Minibinder design against a Desulfobacteraceae antibiotic biosynthesis monooxygenase

The target is an antibiotic biosynthesis monooxygenase from Desulfobacteraceae.

Target sequence: MKISAVTVRVKKTFVNDFIEASKIHQADTVKEEGNLRFDFLQSLDDPTLFLFYEAYKSQADIEIHRKADSYRSWREAVDPWMSVPRVGVGYRAVAPDEGESFGYP

Starting binder sequence: SLEEDEAELEDLEEEIADLATAIARFRRIMANSPSGPGDTAVPLSPQQFRIFRRKVRRYERALRERERVRRRIARQRQ

This is the structural model for those sequences.
């Protein structure tokens, strides 16, 4: 299982556009067979700061996601709206473990 | 207050600059003109075109709002 947190900072002008595009992207991503979780979150303190909390069954499933036309179209649309390069950090599941409960219910 | 209006003007100027940049980018794509050897023009998707139109409308409104704020500031400085 592959878990990551991806931090995105968006130019103030495009915050609402980013939300709109990324809600569609989230809805598409969770339909992928290899996706376990794809949460799209906004900071309560900074409306320009976002987090994608992601989990995939395997690295191969991440590569399928990144090759999808919908992913590439989303990246082309949102990349000019980012104020700094996005930052991804990988994680290991400590709790809940990779067992029964880690995906969506 | 004058401080609040000046902050509003700064926010509007930042937004206007961002909108102008985004609109210019969309116009280059729609012109279907390569920017140099090896570049490929890509037509706007329906979603991109909707965003472009929304940004043009917001840009025009923001220019009018900027003028109203400028006039309000000028009156406060008299």
């Amino acid at each position: 299982m592959k878990i990551s947190a991806v931090t995105v900072r968006v130019k103030k002008t495009f915050v609402n556009d980013f939300i709109e595009a990324s809600k569609i992207h989230q809805a598409d991503t969770v339909k992928e067979e290899g996706n376990l979780r794809f949460d799209f979150l906004q900071s309560l303190d900074d409306p320009t700061l976002f987090l994608f909390y992601e989990a995939y069954k395997s690295q191969a499933d991440i590569e399928i996601h990144r090759k999808a036309d919908s992913y590439r179209s989303w990246r082309e649309a949102v990349d000019p709206w980012m104020s700094v390069p996005r930052v991804g950090v990988g994680y290991r599941a400590v709790a809940p473990d990779e067992g029964e409960s880690f995906g969506y219910p | 207050s004058l401080e609040e209006d000046e902050a509003e003007l700064e926010d509007l100027e930042e937004e206007i600059a961002d909108l102008a940049t985004a609109i210019a980018r969309f116009r280059r794509i729609m012109a279907n003109s390569p920017s140099g050897p090896g570049d490929t023009a890509v037509p706007l998707s329906p979603q991109q075109f909707r965003i472009f139109r929304r940004k043009v409308r917001r840009y025009e409104r923001a220019l009018r709002e900027r003028e109203r704020v400028r006039r309000r500031i000028a009156r406060q400085r008299q």

All structures and binding outcomes here are computational predictions, and none has been measured.

1. How does E14L/R54V/K55N compare with the starting design? Result: It ranks worse, so the start remains the incumbent, the best design so far. The replacements remove an acid from binder helix 1 and two basic side chains from helix 2. Neither design is placed reliably on the target, so contacts cannot explain the decline.

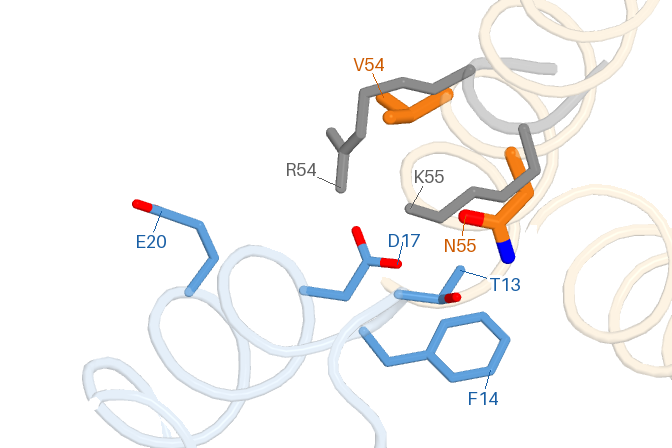
Binder replacements K55N and R54V near target Thr13, Phe14, Asp17 and Glu20, with old side chains gray, new ones orange and target residues blue. In every panel, a dashed line is a polar contact in that particular model; the text counts only contacts that most of the models share.

2. What does E14D/D18W/L19R do in binder helix 1? Result: Predicted binding is weaker, and the start is kept. One acid is shortened, another becomes a bulky aromatic, and a leucine gives way to a positive charge. Docking remains uncertain, leaving the cause unclear.

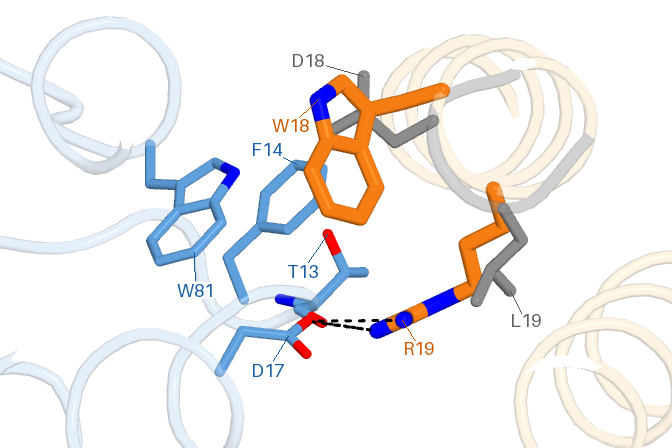
D18W and L19R near target Thr13, Phe14, Asp17 and Trp81, with the old binder laid onto the new pose.

3. What happens with A22M alone, also in helix 1? Result: Computed binding goes up sharply, and this variant becomes the incumbent. The binder now adopts a well-defined position, with its Met22 against target Phe14 and Trp81. The long, flexible, nonpolar side chain probably reaches an aromatic patch that alanine is too short to cover.

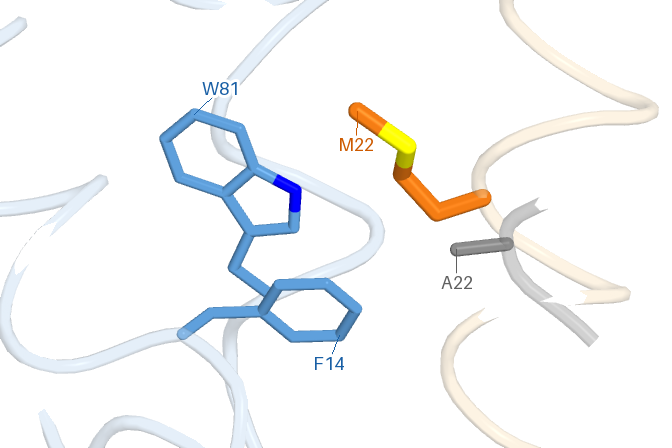
A22M beside target Phe14 and Trp81.

4. With Met22 in the binder, how does D11S/I51M fare? Result: It ranks far worse and is dropped. In the incumbent, binder Asp11 grazes target Lys12, while binder Ile51 in helix 2 rests against target Asp17, Glu20 and Trp81. The variant no longer docks reliably. Altered packing or the lost charge could be responsible.

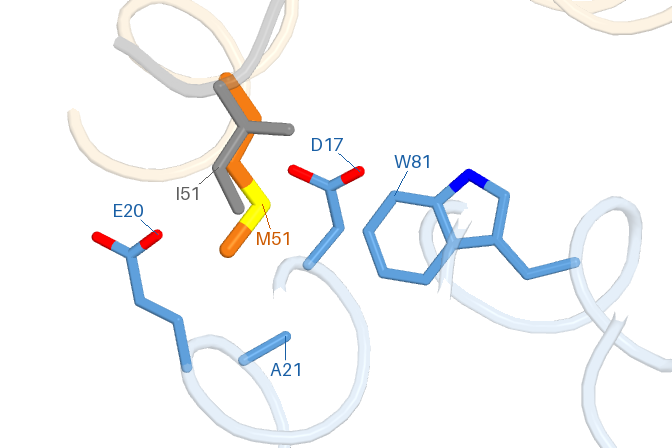
I51M with target Asp17, Glu20, Ala21 and Trp81.

5. What follows from L19M/Q48A, one replacement in each helix? Result: The variant underperforms badly in silico and is set aside. Binder Leu19 lies against target Thr13 in the incumbent, and binder Gln48 hydrogen-bonds to target Ser73, including its backbone, and contacts Ala77. Alanine has no polar side chain for such bonds, which may be why the variant lacks a dependable placement, though L19M could also contribute.

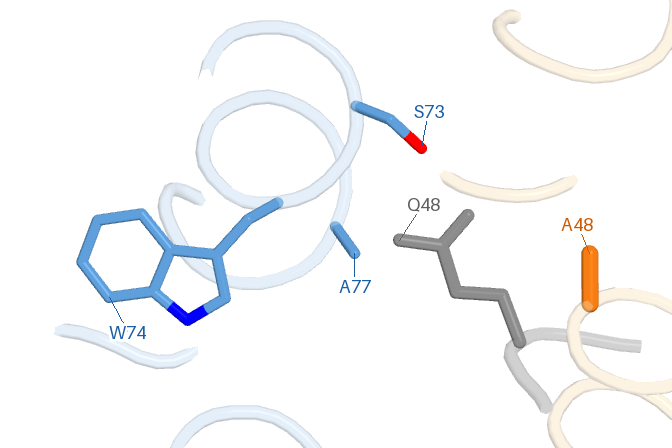
Q48A near target Ser73, Trp74 and Ala77, with the variant laid onto the earlier design's pose.

6. Where does I29L/R54Y rank? Result: It is far inferior by the score, and the incumbent stays. Before the change, binder Ile29 in helix 1 contacts target Glu76, and binder Arg54 forms salt bridges with target Asp17 and Glu20. Afterward the binding geometry is uncertain. Tyrosine offers these acids no positive charge, a plausible cost that cannot be separated from the effect of I29L.

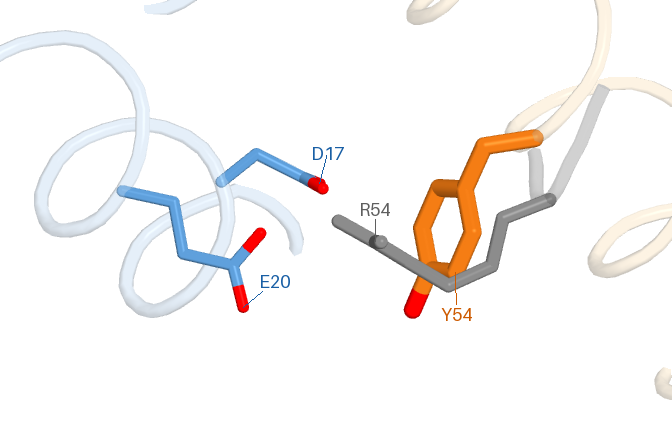
R54Y with target Asp17 and Glu20.

7. What is the effect of V42P/Q47L/K55F, spanning the binder's loop and helix 2? Result: Predicted binding is much stronger, and all three replacements are carried forward. Binder Lys55 had contacted target Phe14, paired with Asp17 and hydrogen-bonded to the Thr13 backbone. Phe55 instead lies against target Phe14, Asp17 and Trp81, and as the pose shifts, binder Arg58 takes over the lysine's polar interactions. Binder Met22 also reaches target Pro80.

Other contacts fade. Binder position 42 leaves target Arg72 and Ser73, position 47 leaves target Glu20 and Ile24, and binder Arg25 and Phe26 lose their links to target Glu76 and Ala77, respectively. Better coverage of the aromatic patch may outweigh these losses, but no single replacement can be credited.

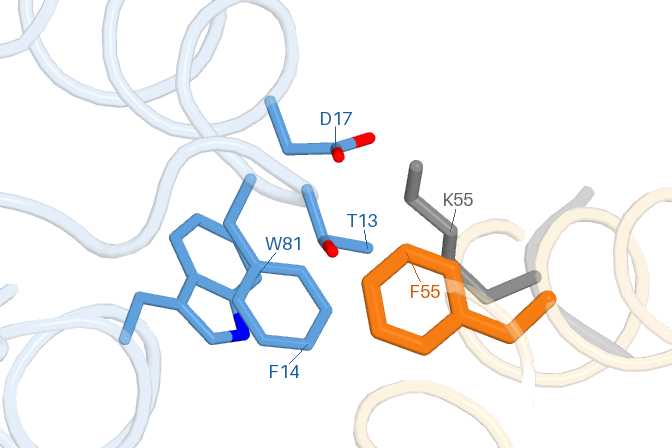
K55F among target Thr13, Phe14, Asp17 and Trp81.

8. How does the new incumbent respond to A7E/S33A? Result: Computed binding is about the same, and neither replacement is kept. Binder position 7 in helix 1 and position 33 in the loop make no persistent target contact before or after, which probably explains their tolerance.

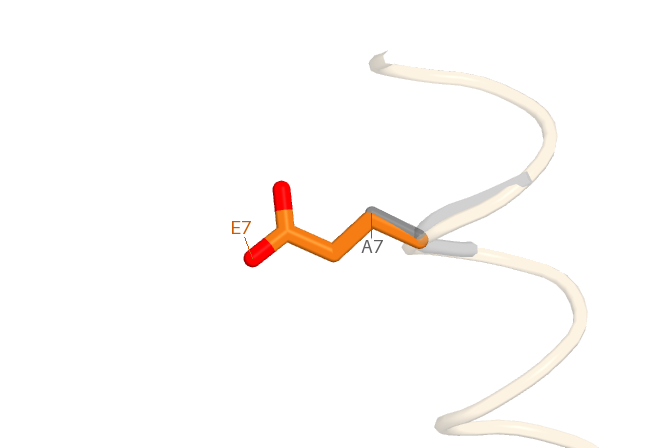
A7E, with no target residue close enough to draw.

9. What comes of D11Y/M22E/Q48T? Result: It ranks worse and is not adopted. Binder Asp11's salt bridge with target Lys12 gives way to a glancing tyrosine contact, and binder position 48 loses its light touch on target Glu76. Binder Glu22 still meets target Phe14 and Trp81, even hydrogen-bonding to the latter, but leaves Pro80. The pose shifts, letting binder Arg25 bond to the backbone of target Glu76 and Ala77, and binder Phe26 meet target Trp81. These gains may not repay the lost salt bridge and the cost of placing a charge against aromatic rings.

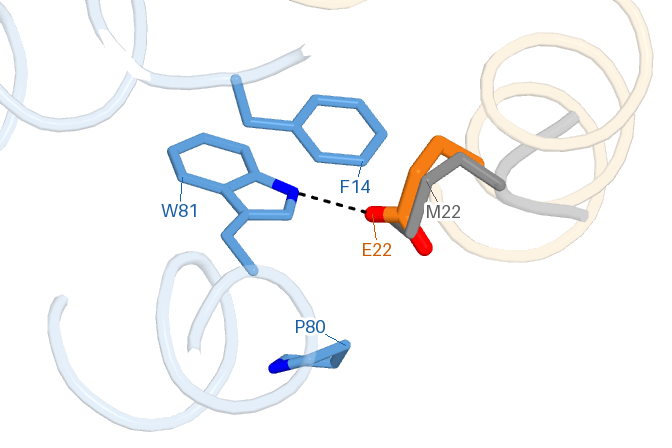
M22E with target Phe14, Pro80 and Trp81.

10. How does M22F/R54V perform? Result: Computed binding goes down steeply, so the incumbent holds. Binder Phe22 contacts target Phe14, Pro80 and Trp81, as methionine does, whereas binder Val54 loses the arginine's salt bridges to target Asp17 and Glu20. The missing charge pairing is the more visible explanation, although a rigid ring at position 22 might also fit less well.

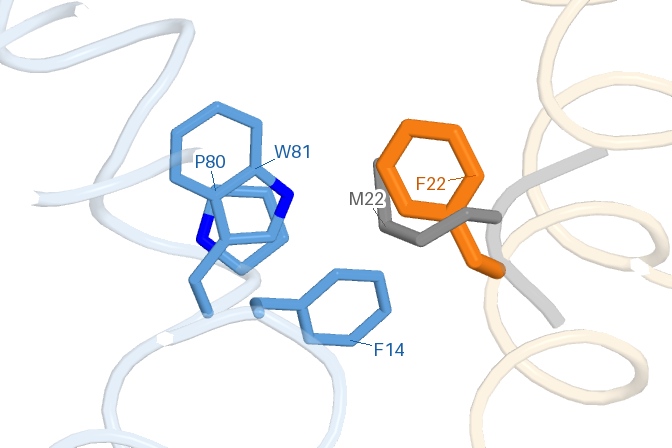
M22F with target Phe14, Pro80 and Trp81.

11. What happens when D11A/E14M removes two acids from helix 1? Result: The variant underperforms in silico and is discarded. Binder position 14 only brushes target Thr13 with either side chain, but binder Ala11 cannot keep the salt bridge to target Lys12. That loss is the likelier cause.

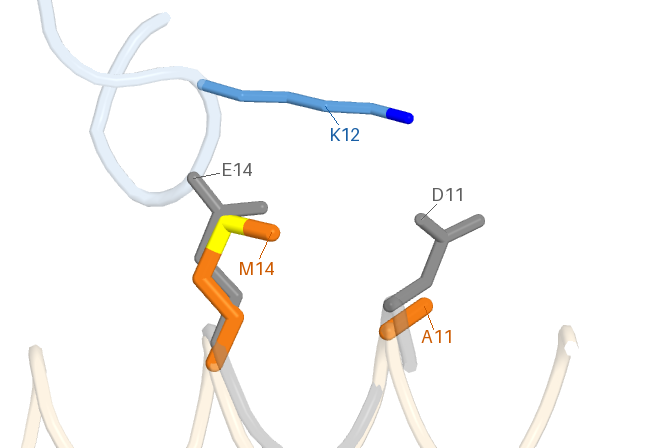
D11A and E14M with target Lys12.

12. How does D18Q/I51F/R58N compare with the incumbent? Result: Predicted binding is far weaker, and nothing is carried forward. Binder Gln18 keeps contact with target Phe14 but loses the aspartate's hydrogen bond and packing with Thr13. Binder Asn58 hydrogen-bonds to target Asp17, giving up the arginine's salt bridge there and its bond to the Thr13 backbone.

Where binder Ile51 only skimmed target Trp81, Phe51 meets target Ala21, Ser73, Trp74 and Ala77. In the shifted pose, binder Leu47 reaches target Ile24, while binder Asp11 and Met22 lose their links to target Lys12 and Trp81, respectively. The added packing apparently cannot make up for the disrupted polar network.

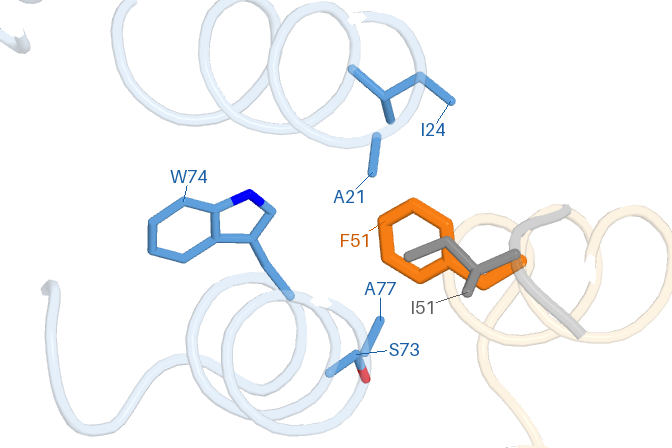
I51F with target Ala21, Ile24, Ser73, Trp74 and Ala77, with the old binder laid onto the new pose.

13. What does I51L/I73V do in helix 2? Result: It ranks better and becomes the incumbent. Binder Leu51 settles against target Trp81, which isoleucine only skimmed. Binder Gln48 gains a hydrogen bond to target Glu76, although binder Met22 loses contact with target Trp81. Binder position 73 has no lasting target contact in either form, so leucine's different branching is the likelier source of the gain, though it is not tested alone.

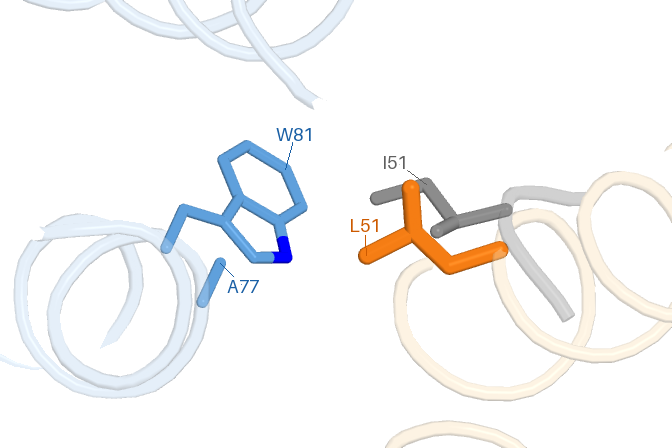
I51L beside target Ala77 and Trp81.

14. Where does D5A/E8R/S45N place? Result: It is roughly level by the score, and the incumbent stays. The start of binder helix 1 becomes less negative and a loop serine becomes asparagine, but none of these positions engages the target consistently before or after.

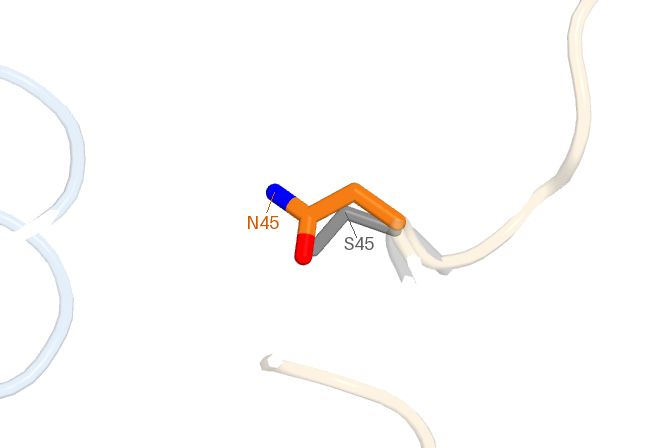
S45N, with no target residue near enough to show.

15. What is the effect of D18L alone? Result: It ranks far worse and is rejected. Binder Asp18 hydrogen-bonds to target Thr13 and sits against Thr13 and Phe14, whereas the leucine variant cannot be placed with confidence. This single replacement suggests that the target loop favors a small polar partner here, despite the aromatic ring nearby.

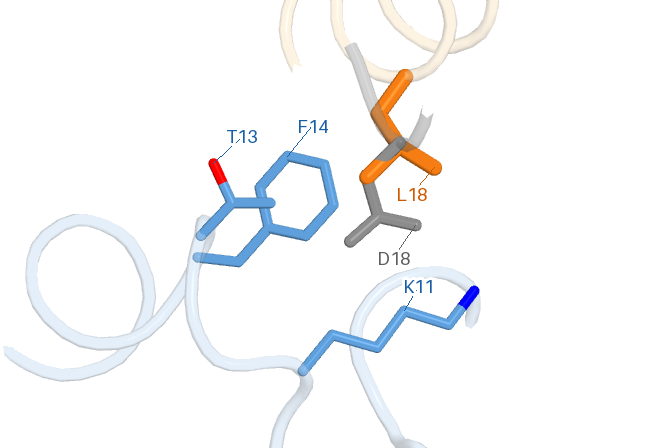
D18L with target Lys11, Thr13 and Phe14.

16. How does S45N fare by itself? Result: Predicted binding is essentially unchanged, and the replacement is not kept. This binder loop position has no stable target contact with either side chain. Binder Met22 regains contact with target Trp81, without a clear benefit.

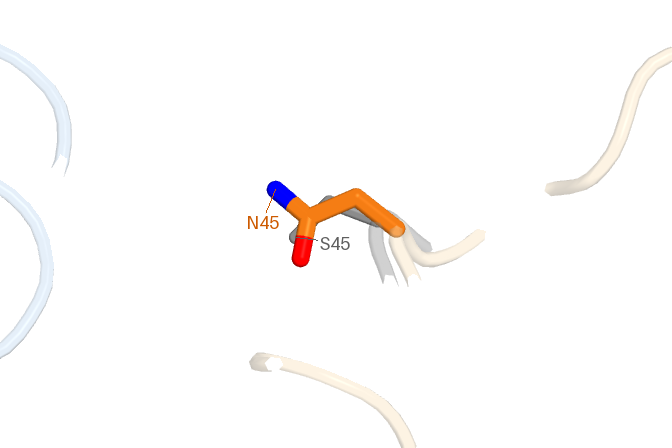
S45N, with no target residue within drawing range.

The best design overall is variant 13, which carries A22M/V42P/Q47L/I51L/K55F/I73V. It ranks far better than the start and has a confidently predicted interface.

Final binder sequence: SLEEDEAELEDLEEEIADLATMIARFRRIMANSPSGPGDTAPPLSPLQFRLFRRFVRRYERALRERERVRRRVARQRQ

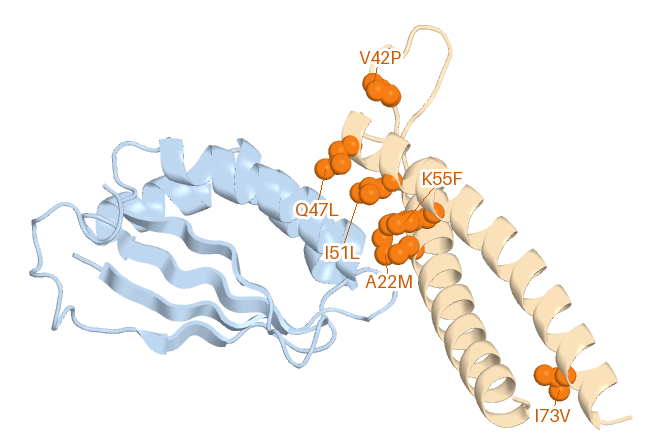
The whole final complex, with the target pale blue, the binder pale orange and side chains that differ from the start as orange spheres.

For this target, the predictions favor a nonpolar center covering target Phe14, Pro80 and Trp81. The binder supplies it with a flexible methionine at 22, a leucine at 51 and an aromatic ring at 55, though only methionine's benefit is shown in isolation. Binder Leu19 and Arg25 add packing against target Thr13 and Pro80, respectively.

Around that center, the predictions favor matched polar partners on the binder: an acid at 11 for target Lys12, aspartate at 18 for target Thr13, glutamine at 48 for target Glu76, arginine at 54 for target Asp17 and Glu20, and arginine at 58 for target Asp17 and the Thr13 backbone.

The clearest replacement to avoid is leucine at binder position 18. Variants with several replacements also argue, less directly, against removing the charges at 11, 54 or 58, placing glutamate or phenylalanine at 22, or placing methionine or phenylalanine at 51. The replacements tried at binder positions 5, 7, 8, 33 and 45 make little difference to predicted binding.